# A minibinder against a Flavobacteriaceae DUF4844 protein

The binder covers a mostly helical surface of a DUF4844 domain-containing protein from Flavobacteriaceae. Aliphatic and aromatic side chains form a hydrophobic strip there, bordered by polar and charged groups. The 89-residue minibinder meets it mainly through an N-terminal loop, helix 1 and helix 4.

Target sequence: MKKCDLFFTEKINQIALDFKEVALSNNPTDKKYQEKIAVGLARFSEIYLETDSEDLDRICSYIEEIMDIVALESSDGQLSSFRYGFEPK

Starting binder sequence: NSPYFPPSLPGLFALLFANLARRTGKEFEGEFIFDPNAPSPFKGMNPEAREQMLEVLREIGISEEAAERVTSPEQVREFAREIRRRLAQ

Predicted complex (target, then binder):
Amino acid sequence: MKKCDLFFTEKINQIALDFKEVALSNNPTDKKYQEKIAVGLARFSEIYLETDSEDLDRICSYIEEIMDIVALESSDGQLSSFRYGFEPK
Amino acid sequence: NSPYFPPSLPGLFALLFANLARRTGKEFEGEFIFDPNAPSPFKGMNPEAREQMLEVLREIGISEEAAERVTSPEQVREFAREIRRRLAQ
Repeated sequence: MKKCDLFFTEKINQIALDFKEVALSNNPTDKKYQEKIAVGLARFSEIYLETDSEDLDRICSYIEEIMDIVALESSDGQLSSFRYGFEPK
Repeated sequence: NSPYFPPSLPGLFALLFANLARRTGKEFEGEFIFDPNAPSPFKGMNPEAREQMLEVLREIGISEEAAERVTSPEQVREFAREIRRRLAQ
């Protein structure tokens, strides 16, 4: 178990909590969910040097799972940008 | 597929629950408190939240037993899809 696993778990769970906040708001929109994705992804920038491609894939996959629970179909391209932002296109 | 740093099961179920409340126009009161020793998040919910959820599930024809069987992140997503299918009928 890598020492950063607790950090990853914490930040993924925060995205789920942020999604819960949107779901309980007066007007849940795709844009509001997508804003929470942006905030959540930014938290991983602190440890980019400690993440490998498998970690990036897992982060994106878990966010897609959270999106599926609320039927959000698109991240507005943010997951693709996050996944490939460390690597040449 | 990998369980590496996955989102917490109670957190995902709470998101499911919040989204259900929004889609059905119900206000779900109380804190989402889960007994970590319960066999599933549904059985570990506080009684008030569980009864509110059961009321909605009965209206859309989903059994209490189906909710009780949700014990993994994949099953949370499957349950969310079943709820959406029933709400579309």

The structures and binding effects described here are all computed predictions, not measurements. Each mutant is built on and compared with the current lead, initially the starting design, and substitutions always refer to the binder.

## The N-terminal loop and helix 1

F5H, in the N-terminal loop, is predicted to impair binding. Binder Phe5 nestles among target Phe8, Thr9, Arg58, Ile59 and Tyr62, whereas histidine finds no lasting contact. The smaller, more polar ring is probably a poor match for this largely hydrophobic pocket.

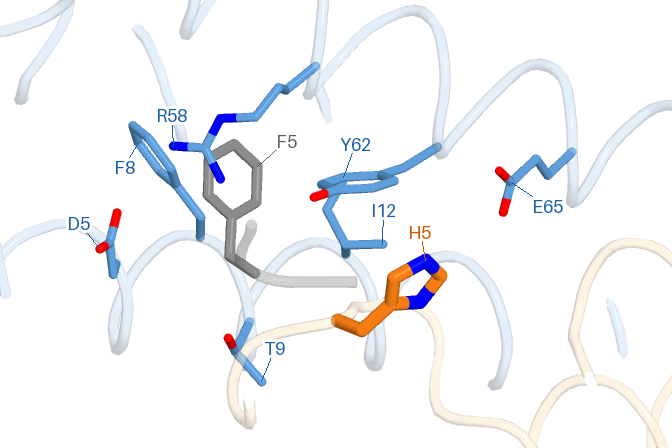
F5H, with the old side chain in gray, the new one in orange and target residues, including Phe8, Thr9, Arg58 and Tyr62, in blue. Each close-up shows one of several predicted models, with close polar atoms joined by dashes; the description keeps to bonds found in a majority of the models.

P7L/A14E, which changes both the loop and helix 1, scores below the current lead. Leucine keeps the contacts of binder Pro7 with target Ile12 and Tyr62 and also reaches Glu65 and Ile66. Glutamate forms a salt bridge with target Lys20, which binder Ala14 only grazes, and the binder's Phe5 backbone gains a hydrogen bond to target Tyr62. These gains do not explain the result. Losing proline's rigidity may be costly, but neither substitution is tested alone.

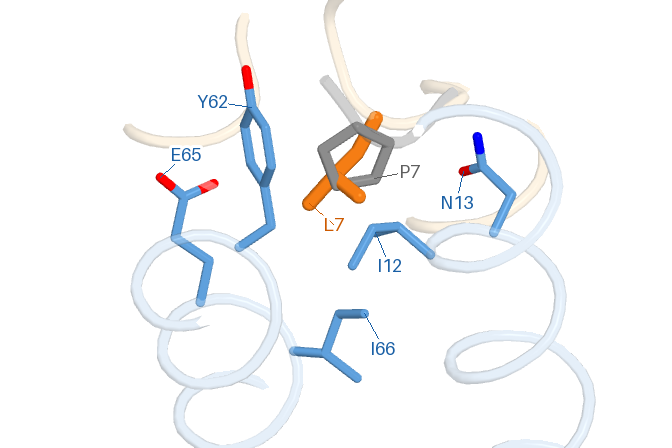
P7L beside target Ile12, Tyr62, Glu65 and Ile66.

The loop mutant F5T is expected to be a much weaker binder. The extensive packing of the phenylalanine gives way to a glancing contact with target Thr9. A short, branched, polar side chain seems unable to fill the space the ring occupies.

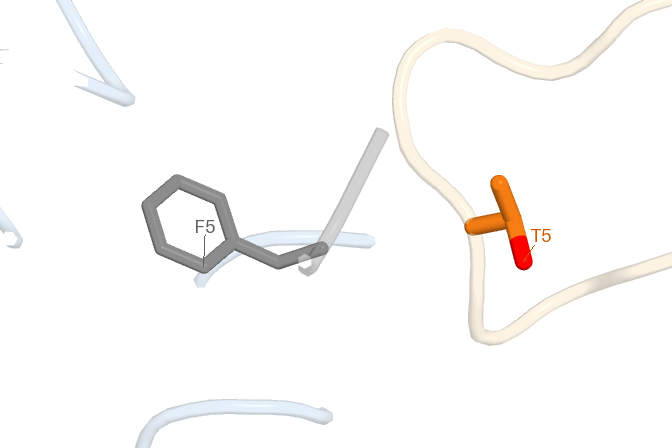
F5T, with the old binder laid onto the new pose and no target residue near enough to draw.

In helix 1, R22F/R23Y is predicted to destabilize the complex greatly. Binder Arg22 lies against target Ala23 and Pro28, and phenylalanine retains only Pro28. At binder position 23, tyrosine skims target Val70 and Ala71 just as arginine does. The rings apparently add hydrophobic bulk without burying it, though their separate effects are unknown.

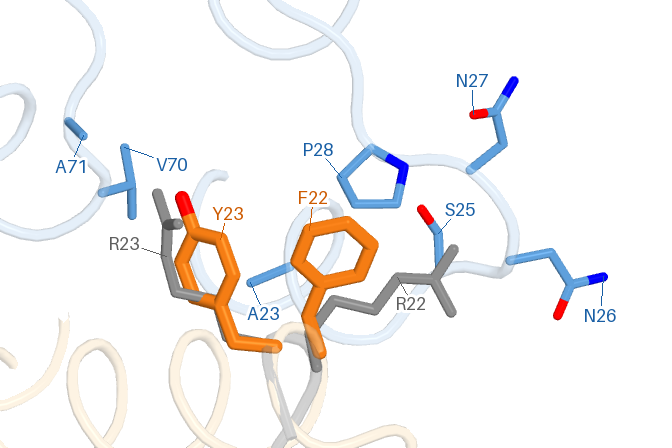
R22F/R23Y near target Ala23, Pro28, Val70 and Ala71.

## The contact face of helix 1

A14Y scores far below the current lead. Tyrosine rests against target Lys20, which the original alanine hardly reaches, so the contacts alone do not account for the drop. One possibility is that a large ring crowds the lysine, which also contacts binder Leu15 and Phe32.

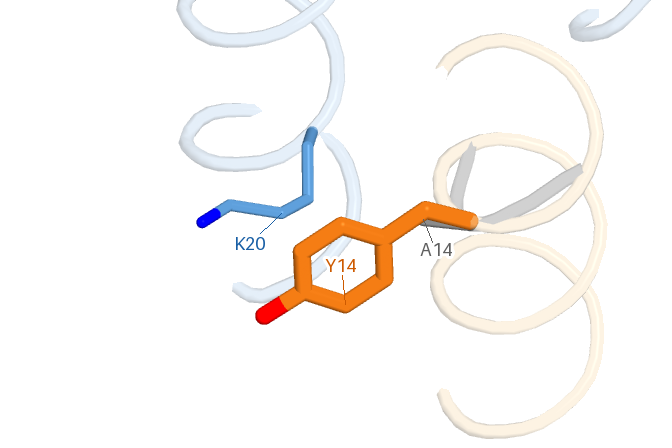
A14Y next to target Lys20.

One helical turn along, A18I is predicted to destabilize the complex. Binder Ala18 touches target Leu24, and isoleucine extends this to Lys20 and Ala23. Elsewhere, binder Phe5 picks up target Asp5, while binder Ala80 in helix 4 loses target Ile69. The bulkier side chain may shift how the binder sits, trading distant packing for local contact.

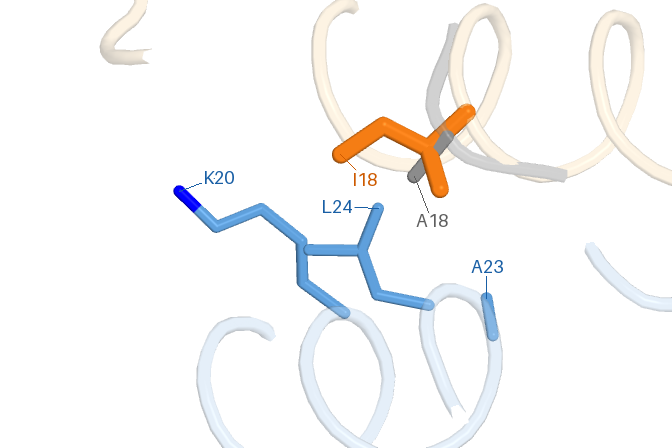
A18I with target Lys20, Ala23 and Leu24.

L12F/R22N is predicted to impair binding severely. Binder Leu12 contacts target Ile69, and phenylalanine adds Ala16 and Ile66. Asparagine replaces the packing of binder Arg22 with a hydrogen bond to the backbone of target Ala23, and binder Pro7 loses contact with target Ile12. The larger ring could be displacing the neighboring loop, but either substitution may be responsible.

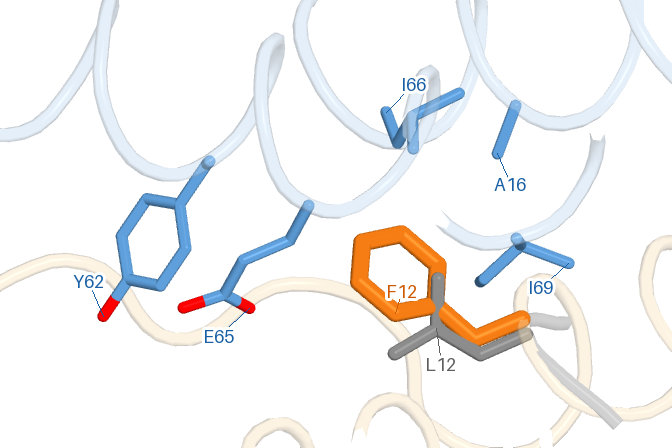
L12F among target Ala16, Ile66 and Ile69.

With L12Y alone, the design is expected to be a much weaker binder. Tyrosine keeps leucine's contact with target Ile69, adds Ile66 and hydrogen bonds to Glu65, none of which explains a loss. Both mutants with a ring here fare badly, suggesting that the site suits leucine's smaller aliphatic shape.

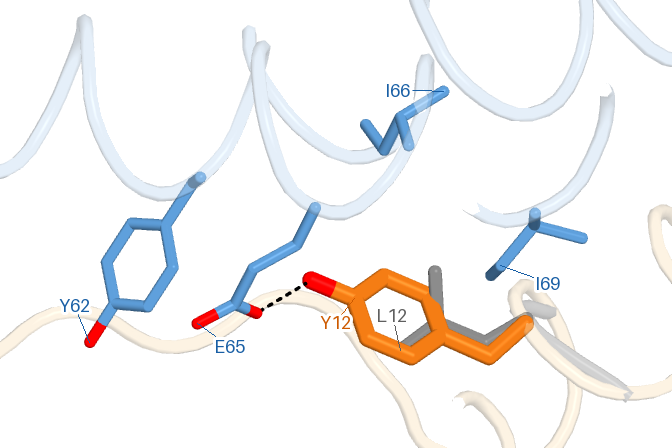
L12Y facing target Glu65, Ile66 and Ile69.

## The loop around target Asn13 and Tyr62, and the adjoining helices

The loop substitution S8Q is predicted to destabilize the complex sharply. The backbone of binder Ser8 hydrogen bonds to target Asn13, whereas glutamine only brushes Thr9, Asn13 and Tyr62. Binder Pro7 also loses target Ile12, although binder Leu12 gains target Ile66. Even a backbone bond can depend on the side chain, and serine probably supports the loop shape that presents it.

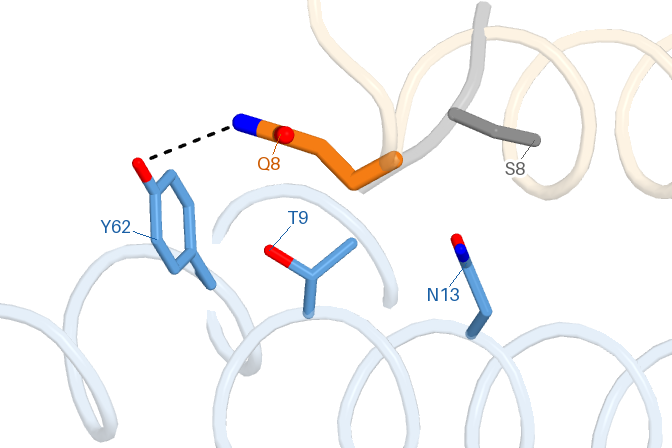
S8Q near target Thr9, Asn13 and Tyr62.

At the adjacent position, P7I scores far below the current lead. Isoleucine touches target Ile12 and Tyr62 as proline does, but binder Ala80 parts from target Ile69. Because the local partners are unchanged, proline's value may lie in its ring, which restricts the backbone and could hold the loop ready to bind.

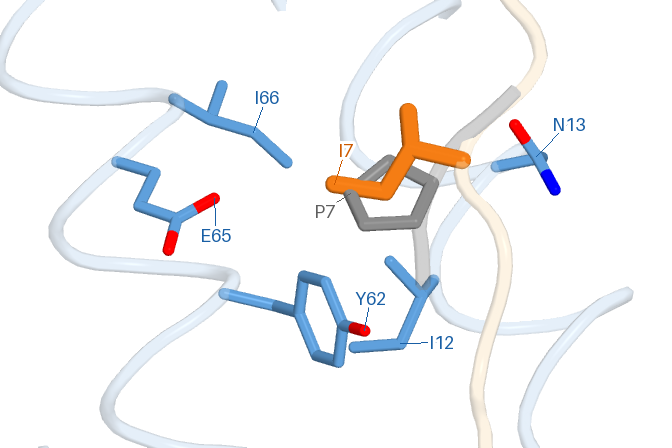
P7I against target Ile12 and Tyr62.

P7A/N19E, spanning the loop and helix 1, is expected to be a far weaker binder. Alanine gives up proline's packing with target Ile12 and Tyr62 and makes a backbone hydrogen bond to Asn13. Glutamate keeps the contact of binder Asn19 with target Val70 but brings a charge next to that hydrophobic side chain. A looser loop, a poorly solvated charge or both could be the cause.

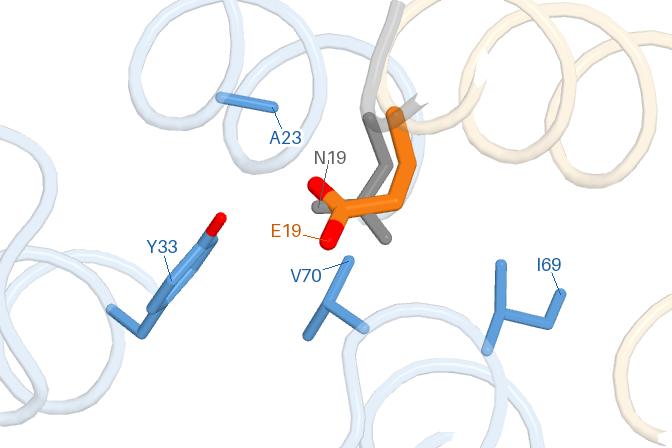
N19E with target Ala23, Tyr33, Ile69 and Val70.

Back in the loop, F5E is predicted to impair binding. Glutamate holds none of phenylalanine's contacts, and binder Tyr4 loses target Arg58. Meanwhile binder Pro6 gains target Thr9 and Ile12, and binder Pro7 gains target Ile66. A carboxylate likely stays out of the hydrophobic pocket, and the repacked prolines may be why the penalty is smaller than with threonine.

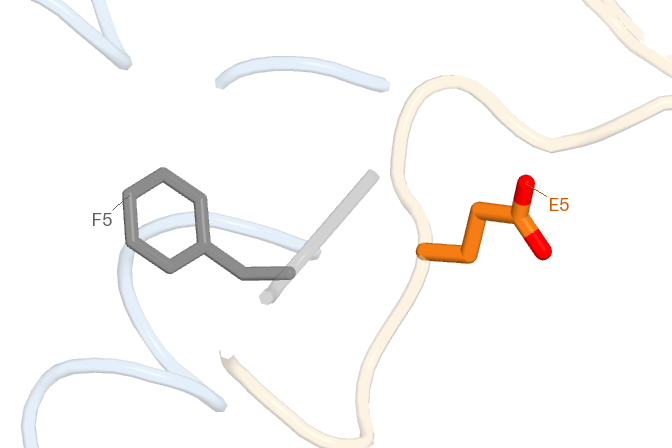
F5E, with the old binder superposed on the new pose and no target residue within drawing range.

P6R/A18L, another pairing of loop and helix 1, scores far below the current lead. Before the change, binder Pro6 rests on target Tyr62 and binder Ala18 on target Leu24. The mutant cannot be placed reliably on the target, so there are no new contacts to interpret. Extra bulk at position 18 would echo A18I, but the lost proline could matter as much.

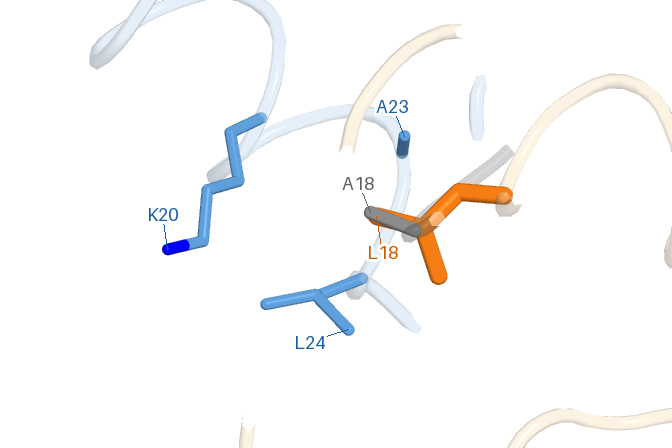
A18L with target Lys20, Ala23 and Leu24.

Across helices 1 and 4, L12Y/R77W is predicted to destabilize the complex greatly. In the current lead, binder Leu12 meets target Ile69, and binder Arg77 lies along target Glu65 and Asp68. The mutant's binding geometry is too uncertain to describe. L12Y is already very unfavorable alone, so this says little about tryptophan.

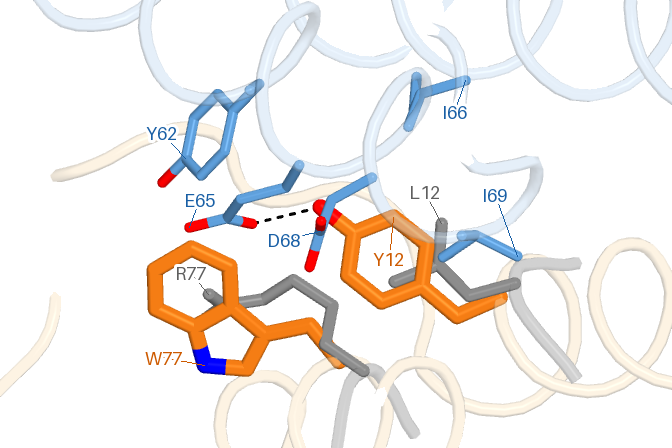
L12Y/R77W with target Glu65, Ile66, Asp68 and Ile69.

## The edges of the interface

R22Q, in helix 1, is predicted to improve binding and becomes the current lead. Glutamine preserves arginine's packing with target Ala23 and Pro28. At the N-terminus, binder Ser2 gains a hydrogen bond to target Asp55, and binder Pro3 meets target Asp5. A neutral, flexible side chain of this length may suit the site, since phenylalanine and asparagine each lose some of that packing in their double mutants. The unchanged local partners leave the cause of the gain uncertain.

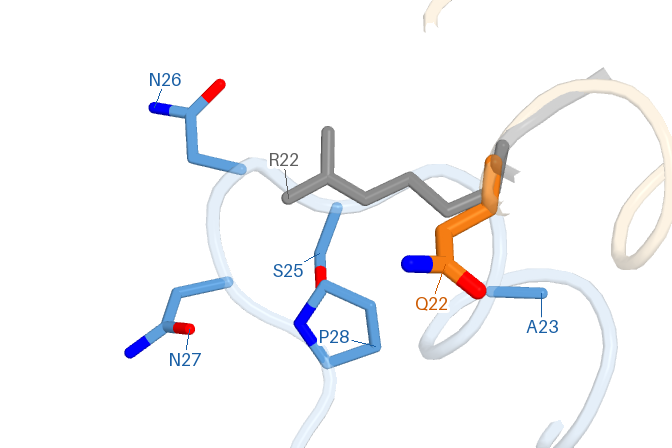
R22Q beside target Ala23, Ser25, Asn26, Asn27 and Pro28.

Added to this design, the loop substitution S2Q scores about level with the current lead and is not kept. Glutamine has no stable partner, so serine's hydrogen bond to target Asp55 disappears, along with the contact between binder Pro3 and target Asp5. Those interactions appear to be worth little, as is common where water competes for exposed groups.

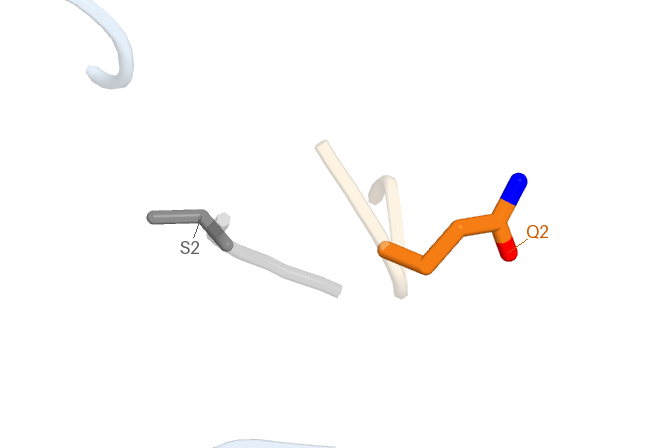
S2Q, with the old binder overlaid on the new pose and no target residue close enough to show.

S2P/G11I, in the loop and helix 1, is expected to be a stronger binder, and both substitutions are carried forward with R22Q. With proline, the N-terminal contacts to target Asp55 and Asp5 are again lost. Binder Gly11 has no consistent partner, but isoleucine reaches target Asn13 and Leu17, and binder Ala14 settles against target Lys20. Covering new surface and replacing a flexible glycine in a helix are plausible benefits, although a contribution from proline cannot be separated out.

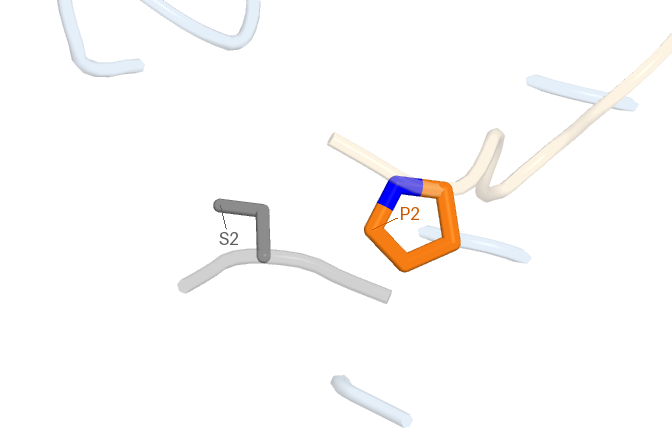
S2P, with the old binder laid onto the new pose and no target residue near enough to appear.

In helix 4, R77K is predicted to impair binding and is not kept. In the current lead, binder Arg77 packs against target Glu65 and Asp68 and forms salt bridges with both, while lysine retains only packing with Asp68. Binder Glu74 also comes close to the like-charged target Glu65, and binder Phe5 gains target Ile12. Positive charge alone seems insufficient, probably because arginine's broad guanidinium group can span acids that lysine's amine cannot.

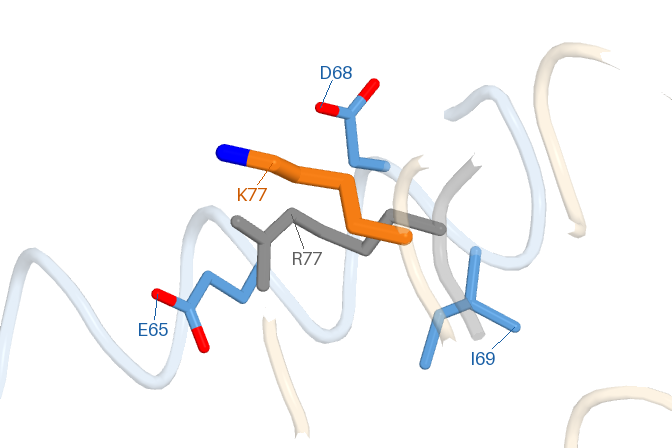
R77K opposite target Glu65, Asp68 and Ile69.

## The whole interface

The best design is S2P/G11I/R22Q. It is expected to be a much stronger binder than the starting design, and its interface is predicted with confidence.

Final binder sequence: NPPYFPPSLPILFALLFANLAQRTGKEFEGEFIFDPNAPSPFKGMNPEAREQMLEVLREIGISEEAAERVTSPEQVREFAREIRRRLAQ

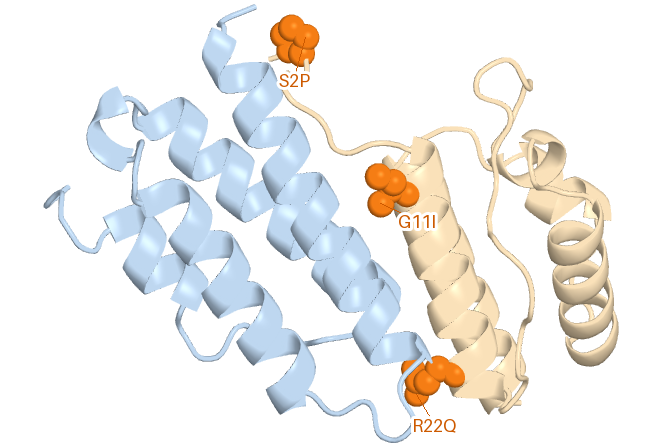
The final complex, with the target in pale blue, the binder in pale orange and the S2P/G11I/R22Q side chains as orange spheres.

## What this target wants from a binder

In the binder's loop, the predictions favor a hydrophobic aromatic ring at position 5, seated among target Phe8, Ile59 and Tyr62. They also favor proline at position 7 and a small serine at position 8, whose backbone bonds to target Asn13. Binder position 2 appears tolerant.

In helix 1, they favor leucine at position 12, alanine at 14 and 18, and neutral glutamine at 22. Isoleucine at 11, tested only together with proline at 2, extends the interface to target Leu17. Binder Leu15, which is never varied, provides hydrophobic packing with target Phe19, Ile69 and Val70.

In helix 4, arginine is favored at position 77, facing target Glu65 and Asp68. The untested binder residues Arg81 and Arg84 also pair with target Asp68 in the model, while binder Val76 and Ala80 cover target Ile69.

The predictions argue against polar replacements for binder Phe5, changes to its Pro7 and Ser8, larger side chains at positions 12, 14 and 18, and lysine at 77. Several such mutants add contacts yet score below the current lead, so a new contact appears useful only when the existing fit is preserved.